Our target is UDP-4-amino-4,6-dideoxy-N-acetyl-beta-L-altrosamine N-acetyltransferase, from an unclassified Candidatus Omnitrophota bacterium.

Target sequence: MPNLKKNIKLKEGVTLKNFINLTPKETEMVRAWRNNSSIKKWMYKSHIISAREHAEFVNKLGEKSCKFCWVIKNKNEEYIGVIILDRVDLCNKNAYLGIYRNPYSKSLCSTLSLGKIILGLAFNIAGLHTLKLEVFEDNDKASRFYRRIGFRKEGRLRNFVYKDKKRKDVIIMGILNKEKARLGS

Starting binder, a minibinder of 68 residues: GPISEEEFRELLEELLRKARRFKASESDEDDEELVELGRMIVKRADAAGQEEYVQIVLHIVYNAQGLN

Here is the predicted structure of the unmutated complex.
Amino acid sequence: MPNLKKNIKLKEGVTLKNFINLTPKETEMVRAWRNNSSIKKWMYKSHIISAREHAEFVNKLGEKSCKFCWVIKNKNEEYIGVIILDRVDLCNKNAYLGIYRNPYSKSLCSTLSLGKIILGLAFNIAGLHTLKLEVFEDNDKASRFYRRIGFRKEGRLRNFVYKDKKRKDVIIMGILNKEKARLGS
Amino acid sequence: GPISEEEFRELLEELLRKARRFKASESDEDDEELVELGRMIVKRADAAGQEEYVQIVLHIVYNAQGLN
């Protein structure tokens, strides 16, 4: 069984630092990213997360959990974003992806680089067979990004989320381990 | 040194051409060429304190890539 509570080293000097191993400064940094309006806009819940709420969330990640969260650091020690495996099922080898950029970052990377990080974590490190995600129907930019990595639309959850005084549909997208070769090796 | 308004306009035109090319091709090569030019402009603009130029370039690249 893979140990997903540890920090992970990936190719090209990229590291994934698990939320349970973040310093207090890094923990506050991630909370600030999550509270940024451009990030909150696309979350199911978009209230401001207090320091106490965030600390409780991180404590739960340290307990028995099916959710694992990492900060992505590049080779230059720059913090580029957060990647999440949620609802991890190691028996059936599936999970749901969450990902968002550091909204304060001036570090650009290609979609190929991000795709390799996502698929490397899910399929090479976590050993999953199947990776899914949920994206708001009106988030066309994120949907195009996921399609380019190799995710395919698999379903639509009608009126799934109430947000900003209206119901929103959610698109389910998925990718299989055997399909990761589209990004090369 | 600081990027003049004229030079920025020229760099921005080239960046926009690469962004359109990437959006059309969706190829890894075009993605990386767009990112490489974006990085060069951001590095120069940031070093000179030209924050408005930095934000314009980031917006163009992220918009073309499709992740907010």

Every structure and every binding outcome discussed here is computed; none has been measured in a laboratory.

When you have a moment, consider the Y62R design: how does it compare with the baseline, for now the starting binder, in its affinity for the target?

Prediction: It outperforms the baseline. Position 62 is in the binder's helix 3, where Y62 packs against the target's R101 and L108. R62 keeps both contacts, and its side chain adds hydrogen bonds to the backbone of the target's S105 and S107. It also places a positive charge near R101, which is also positive. Perhaps the new hydrogen bonds outweigh that repulsion. Y62R is carried forward into the baseline.

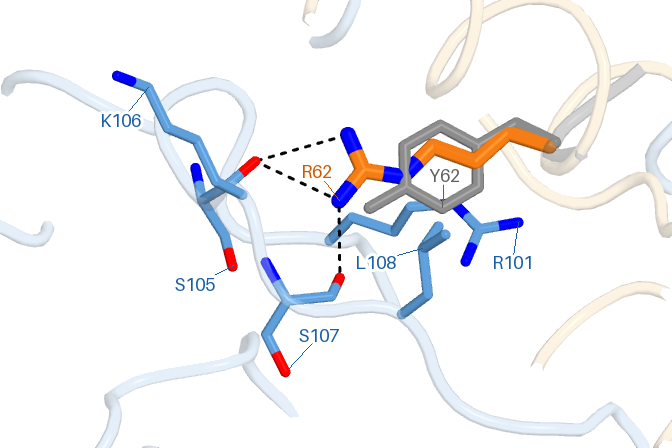
Close-up of Y62R, with the old side chain gray, the new one orange, and the target's R101, S105, K106, S107 and L108 blue. The close-ups each come from a single predicted structure, whose polar contacts are dashed; the text counts only contacts that most of the models share.

Can you tell me whether the design with D31E and V35L together is better than, worse than, or the same as the baseline for binding the target?

Prediction: Better. Both positions are in the binder's helix 2. D31 packs on the target's S110 and T111 and hydrogen-bonds to T111. E31 keeps all of this and adds a salt bridge with R148. L35 touches the same L108, C109 and S110 as V35 did. Nearby, the binder's D28 also gains a salt bridge with R148. A plausible reason is that the longer acid reaches a positive charge that the shorter one misses, but the mutations come as a pair, so neither earns the credit alone. Both join the baseline.

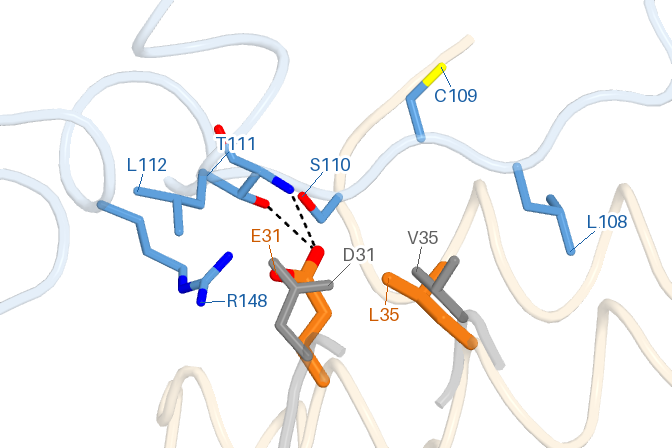
Close-up of D31E and V35L beside the target's L108, C109, S110, T111, L112 and R148.

Judge the A64V design: does binding to the target drop?

Prediction: No, it holds about steady. A64 is in helix 3, and its backbone hydrogen-bonds to the target's R144. With V64 that bond is gone and only a faint contact with R144 remains. Elsewhere, L35 loses its packing on L108 and C109, while the binder's G66 and L67 gain contacts with R101. Gains and losses may roughly cancel. The baseline stays as it is.

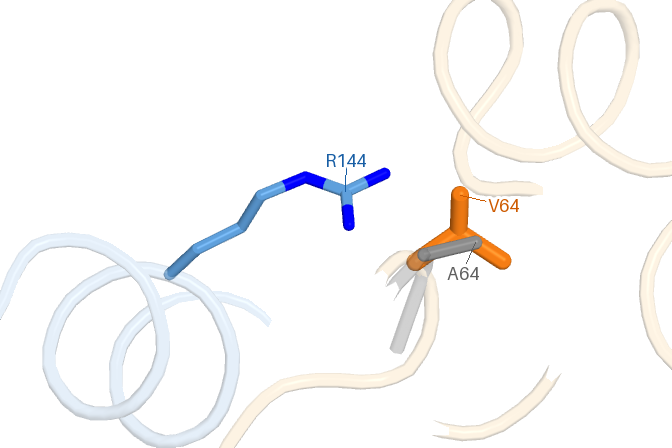
Close-up of A64V near the target's R144.

True or false: E31I and R62N together make the binder a weaker binder of the target.

Prediction: True, it becomes much weaker. E31 gives the baseline its hydrogen bonds to T111 and its salt bridge with R148; I31 keeps only a slight touch on S110. At position 62, asparagine loses the hydrogen bonds to the backbone of S105 and S107 and barely meets R101 and L108. The likely reason is that polar and charged partners on the target go unanswered. This pair cannot say how much each mutation costs. Neither is kept.

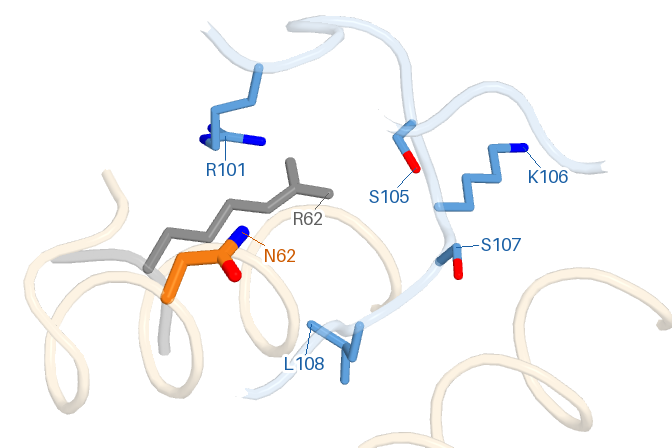
Close-up of R62N, one of the two mutations, near the target's R101, S105, K106, S107 and L108.

Indicate whether D46N with L67Q raises, lowers, or preserves binding to the target.

Prediction: It preserves it, near enough. In helix 2, D46 packs on the target's K106 and forms a salt bridge with it. N46 gives up the charge but still packs there and hydrogen-bonds to K106. In the loop at the binder's end, Q67 keeps the packing of L67 on L114 and F145 and adds hydrogen bonds to R101 and to the backbone of C109. Perhaps these polar contacts make up for the lost salt bridge, though the pair doesn't separate the two effects. The baseline is unchanged.

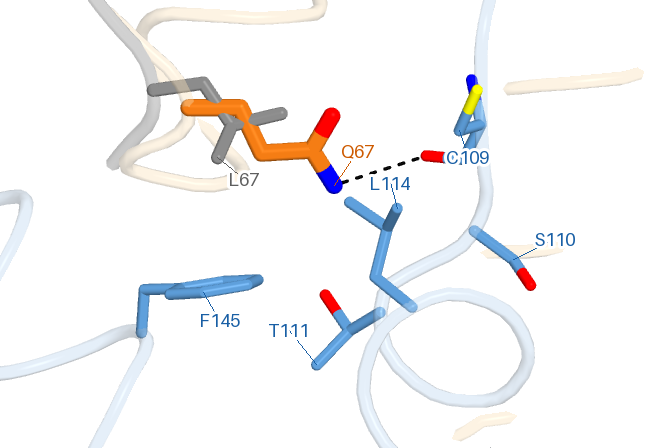
Close-up of L67Q beside the target's C109, S110, T111, L114 and F145.

If V42E were the only difference from the baseline, would binding remain the same?

Prediction: No, it would decrease. Position 42 is in helix 2, at the edge of the contact area. V42 barely reaches the target's K106, and E42 does no better, despite its opposite charge. L35 loses its packing on L108 and C109, but A64V shows the same loss without a predicted penalty. The contacts therefore don't explain this result. V42 stays.

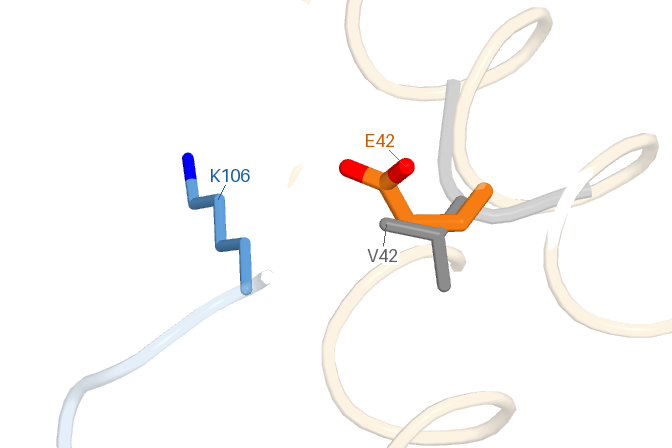
Close-up of V42E near the target's K106.

How, when you have a moment to weigh it, does the N63S design compare with the baseline in its affinity for the target?

Prediction: It matches the baseline closely. N63 is in helix 3, where it hydrogen-bonds to the target's K141 and packs against it. The smaller S63 loses the packing but keeps the hydrogen bond. That retained bond may be what matters most here. The baseline keeps N63.

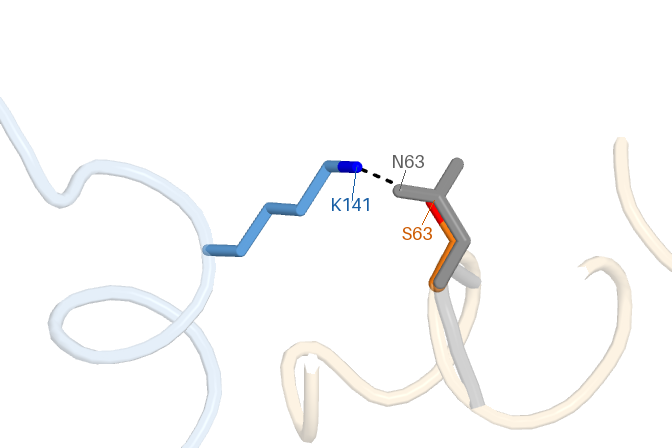
Close-up of N63S beside the target's K141.

Is the N68M design better, worse, or the same as the baseline for binding the target?

Prediction: About the same. Position 68 is the binder's last residue, in a loop, and it is the backbone of N68 that hydrogen-bonds to the target's R101. M68 keeps that bond, which a change of side chain need not disturb. That probably explains the small effect. N68 remains in the baseline.

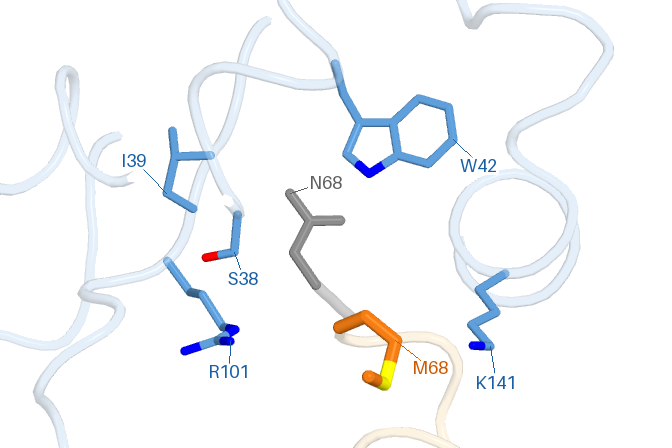
Close-up of N68M near the target's S38, I39, W42, R101 and K141.

Judge the design that joins G66A with N68Y: does binding to the target drop?

Prediction: Yes, it drops. Both mutations are in the end loop. G66 barely touches the target, whereas A66 packs on K141 and R144. Y68 packs on A142 but loses the backbone hydrogen bond to R101 that M68 keeps. The bulk of tyrosine may disturb the loop, though G66A could equally be responsible. Neither is adopted.

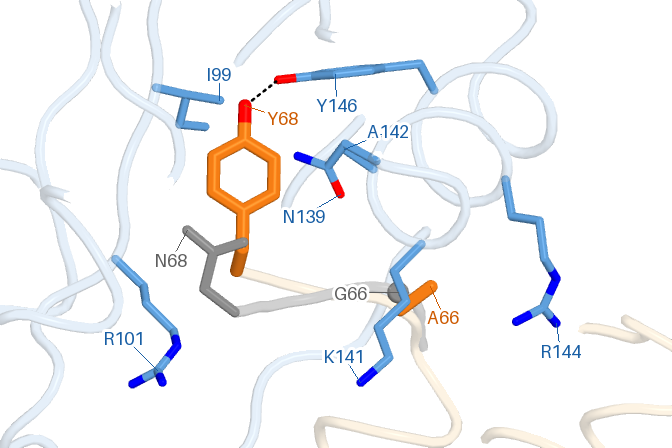
Close-up of N68Y and G66A near the target's I99, R101, N139, K141, A142, R144 and Y146.

True or false: D46T makes the binder a weaker binder of the target.

Prediction: True, it becomes weaker. D46 faces K106 with both packing and a salt bridge. T46 barely touches that lysine. Compare N46, which keeps packing and a hydrogen bond and, alongside L67Q, costs nothing clear. The inference is that this position needs a real polar partner for K106, not necessarily a charged one. D46 stays.

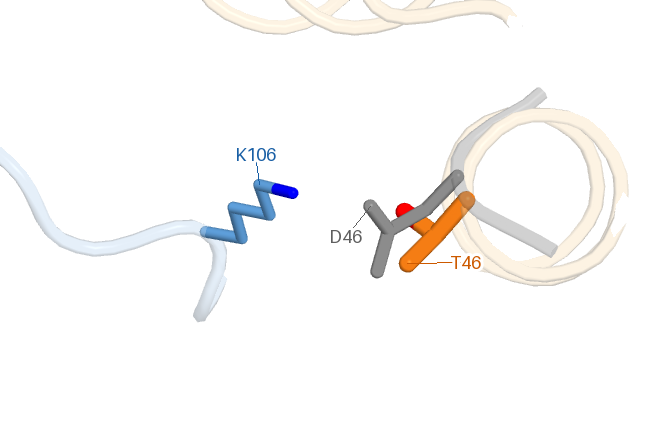
Close-up of D46T near the target's K106.

Does S27L raise, lower, or preserve binding to the target?

Prediction: It lowers it. S27 is in the loop before helix 2 and barely touches the target's R148; L27 does the same. Farther away, L67 trades its packing on L114 for packing on R101, and N68 loses its backbone hydrogen bond to R101. Nothing at position 27 itself accounts for the drop, so the cause stays open. S27 is retained.

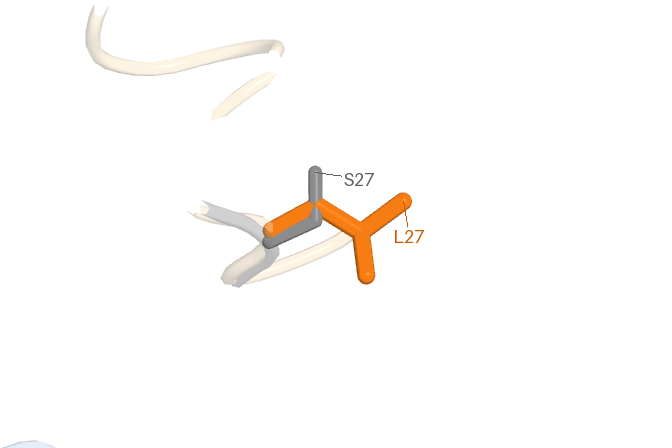
Close-up of S27L, where no target residue is close enough to be drawn.

Suppose R62N is the only difference from the baseline: does binding remain the same?

Prediction: No, it decreases. Here the mutation stands alone. N62 still packs on the target's R101, but the hydrogen bonds from R62 to the backbone of S105 and S107 disappear. Their loss is the simplest explanation. The drop is smaller than when E31I accompanies R62N, which suggests that E31 matters too. R62 stays in the baseline.

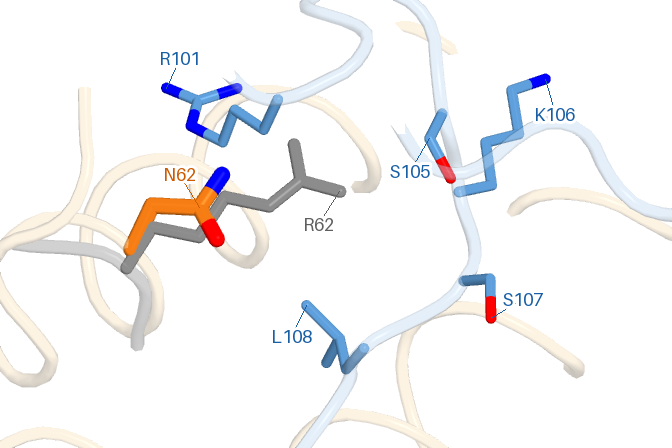
Close-up of R62N as a single mutation, near the target's R101, S105, K106, S107 and L108.

I would like to know how the design with L35Y and R62I compares with the baseline in its affinity for the target.

Prediction: It falls far short of the baseline. Y35 packs on the same L108, C109 and S110 as L35. I62 still packs on R101 but, like N62, has no hydrogen bonds to S105 and S107. A nonpolar side chain cannot replace them, which probably contributes. How much L35Y adds is unknown. Neither mutation is carried forward.

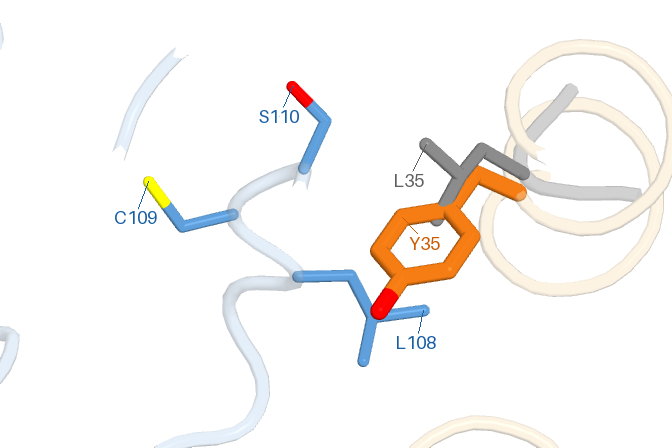
Close-up of L35Y against the target's L108, C109 and S110.

Can you say whether L58E with G66I is better, worse, or the same as the baseline for binding the target?

Prediction: Much worse. In helix 3, L58 packs on the target's K106 and L108. In the variant, neither E58 nor I66 is placed with any confidence, so their new contacts can't be read. A charged side chain is a poor match for L108, which may be part of the trouble, but the mutations are not separated. The baseline stands.

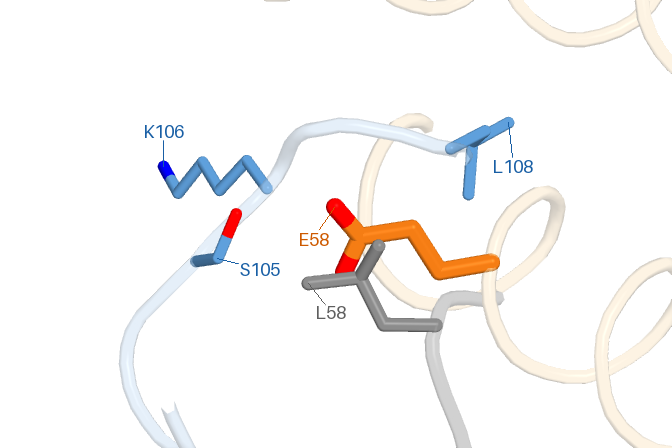
Close-up of L58E near the target's S105, K106 and L108.

Judge V54T together with G66R: does binding to the target drop?

Prediction: Yes, it drops. In helix 3, T54 packs on K106 just as V54 does. In the end loop, R66 packs on K141 and R144, and so brings its positive charge close to another. That repulsion is a reasonable suspect, not a proven cause, since both mutations arrive together. Neither is kept.

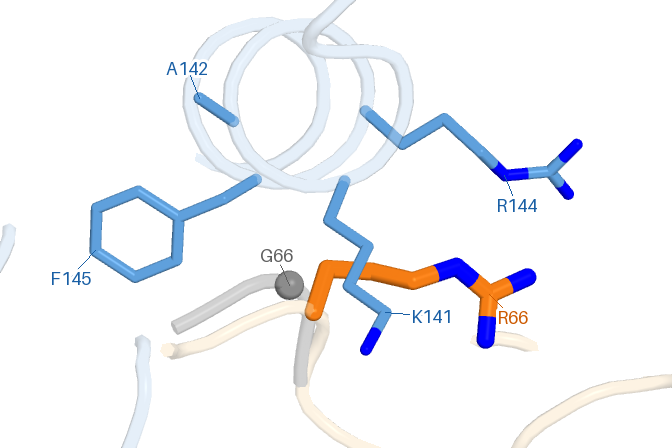
Close-up of G66R near the target's K141, A142, R144 and F145.

The best design overall is therefore the starting binder with Y62R, D31E and V35L, predicted to bind far better than the start.

Final binder: GPISEEEFRELLEELLRKARRFKASESDEDEEELLELGRMIVKRADAAGQEEYVQIVLHIVRNAQGLN

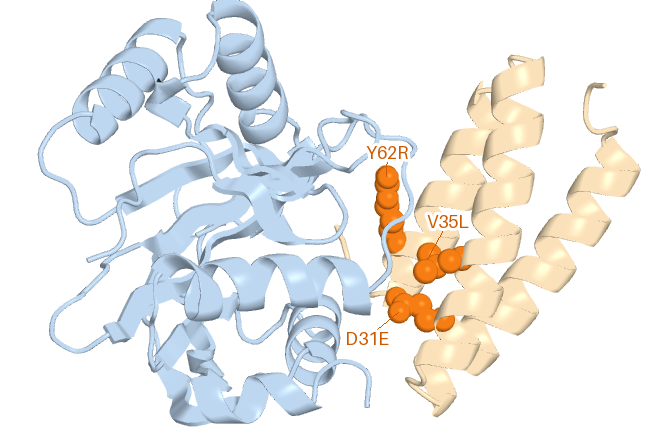
The whole final complex, with the target pale blue, the binder pale orange, and the side chains that differ from the start, at 31, 35 and 62, as orange spheres.

So what does this target want from a binder? Its surface here is rich in positive charge, with a nonpolar patch around L108. The predictions favor acids facing the charge: E31 toward R148, and D46 toward K106, where asparagine also seems tolerable. E26, D28 and E51 form salt bridges too, though no design tests them. Around L108, they favor nonpolar side chains at 35, 58 and 61; leucine at 35 and 58 has only paired evidence, and 61 is untested. Position 62 wants a side chain that hydrogen-bonds to the backbone of S105 and S107, as arginine does and asparagine and isoleucine do not. Position 63 needs a small polar residue that can hydrogen-bond to K141. Positions 64 and 68 tolerate some change, valine and methionine respectively. Avoid threonine at 46, glutamate at 42 and leucine at 27. Be wary of replacing G66: alanine, isoleucine and arginine all appear in weaker designs, though never alone.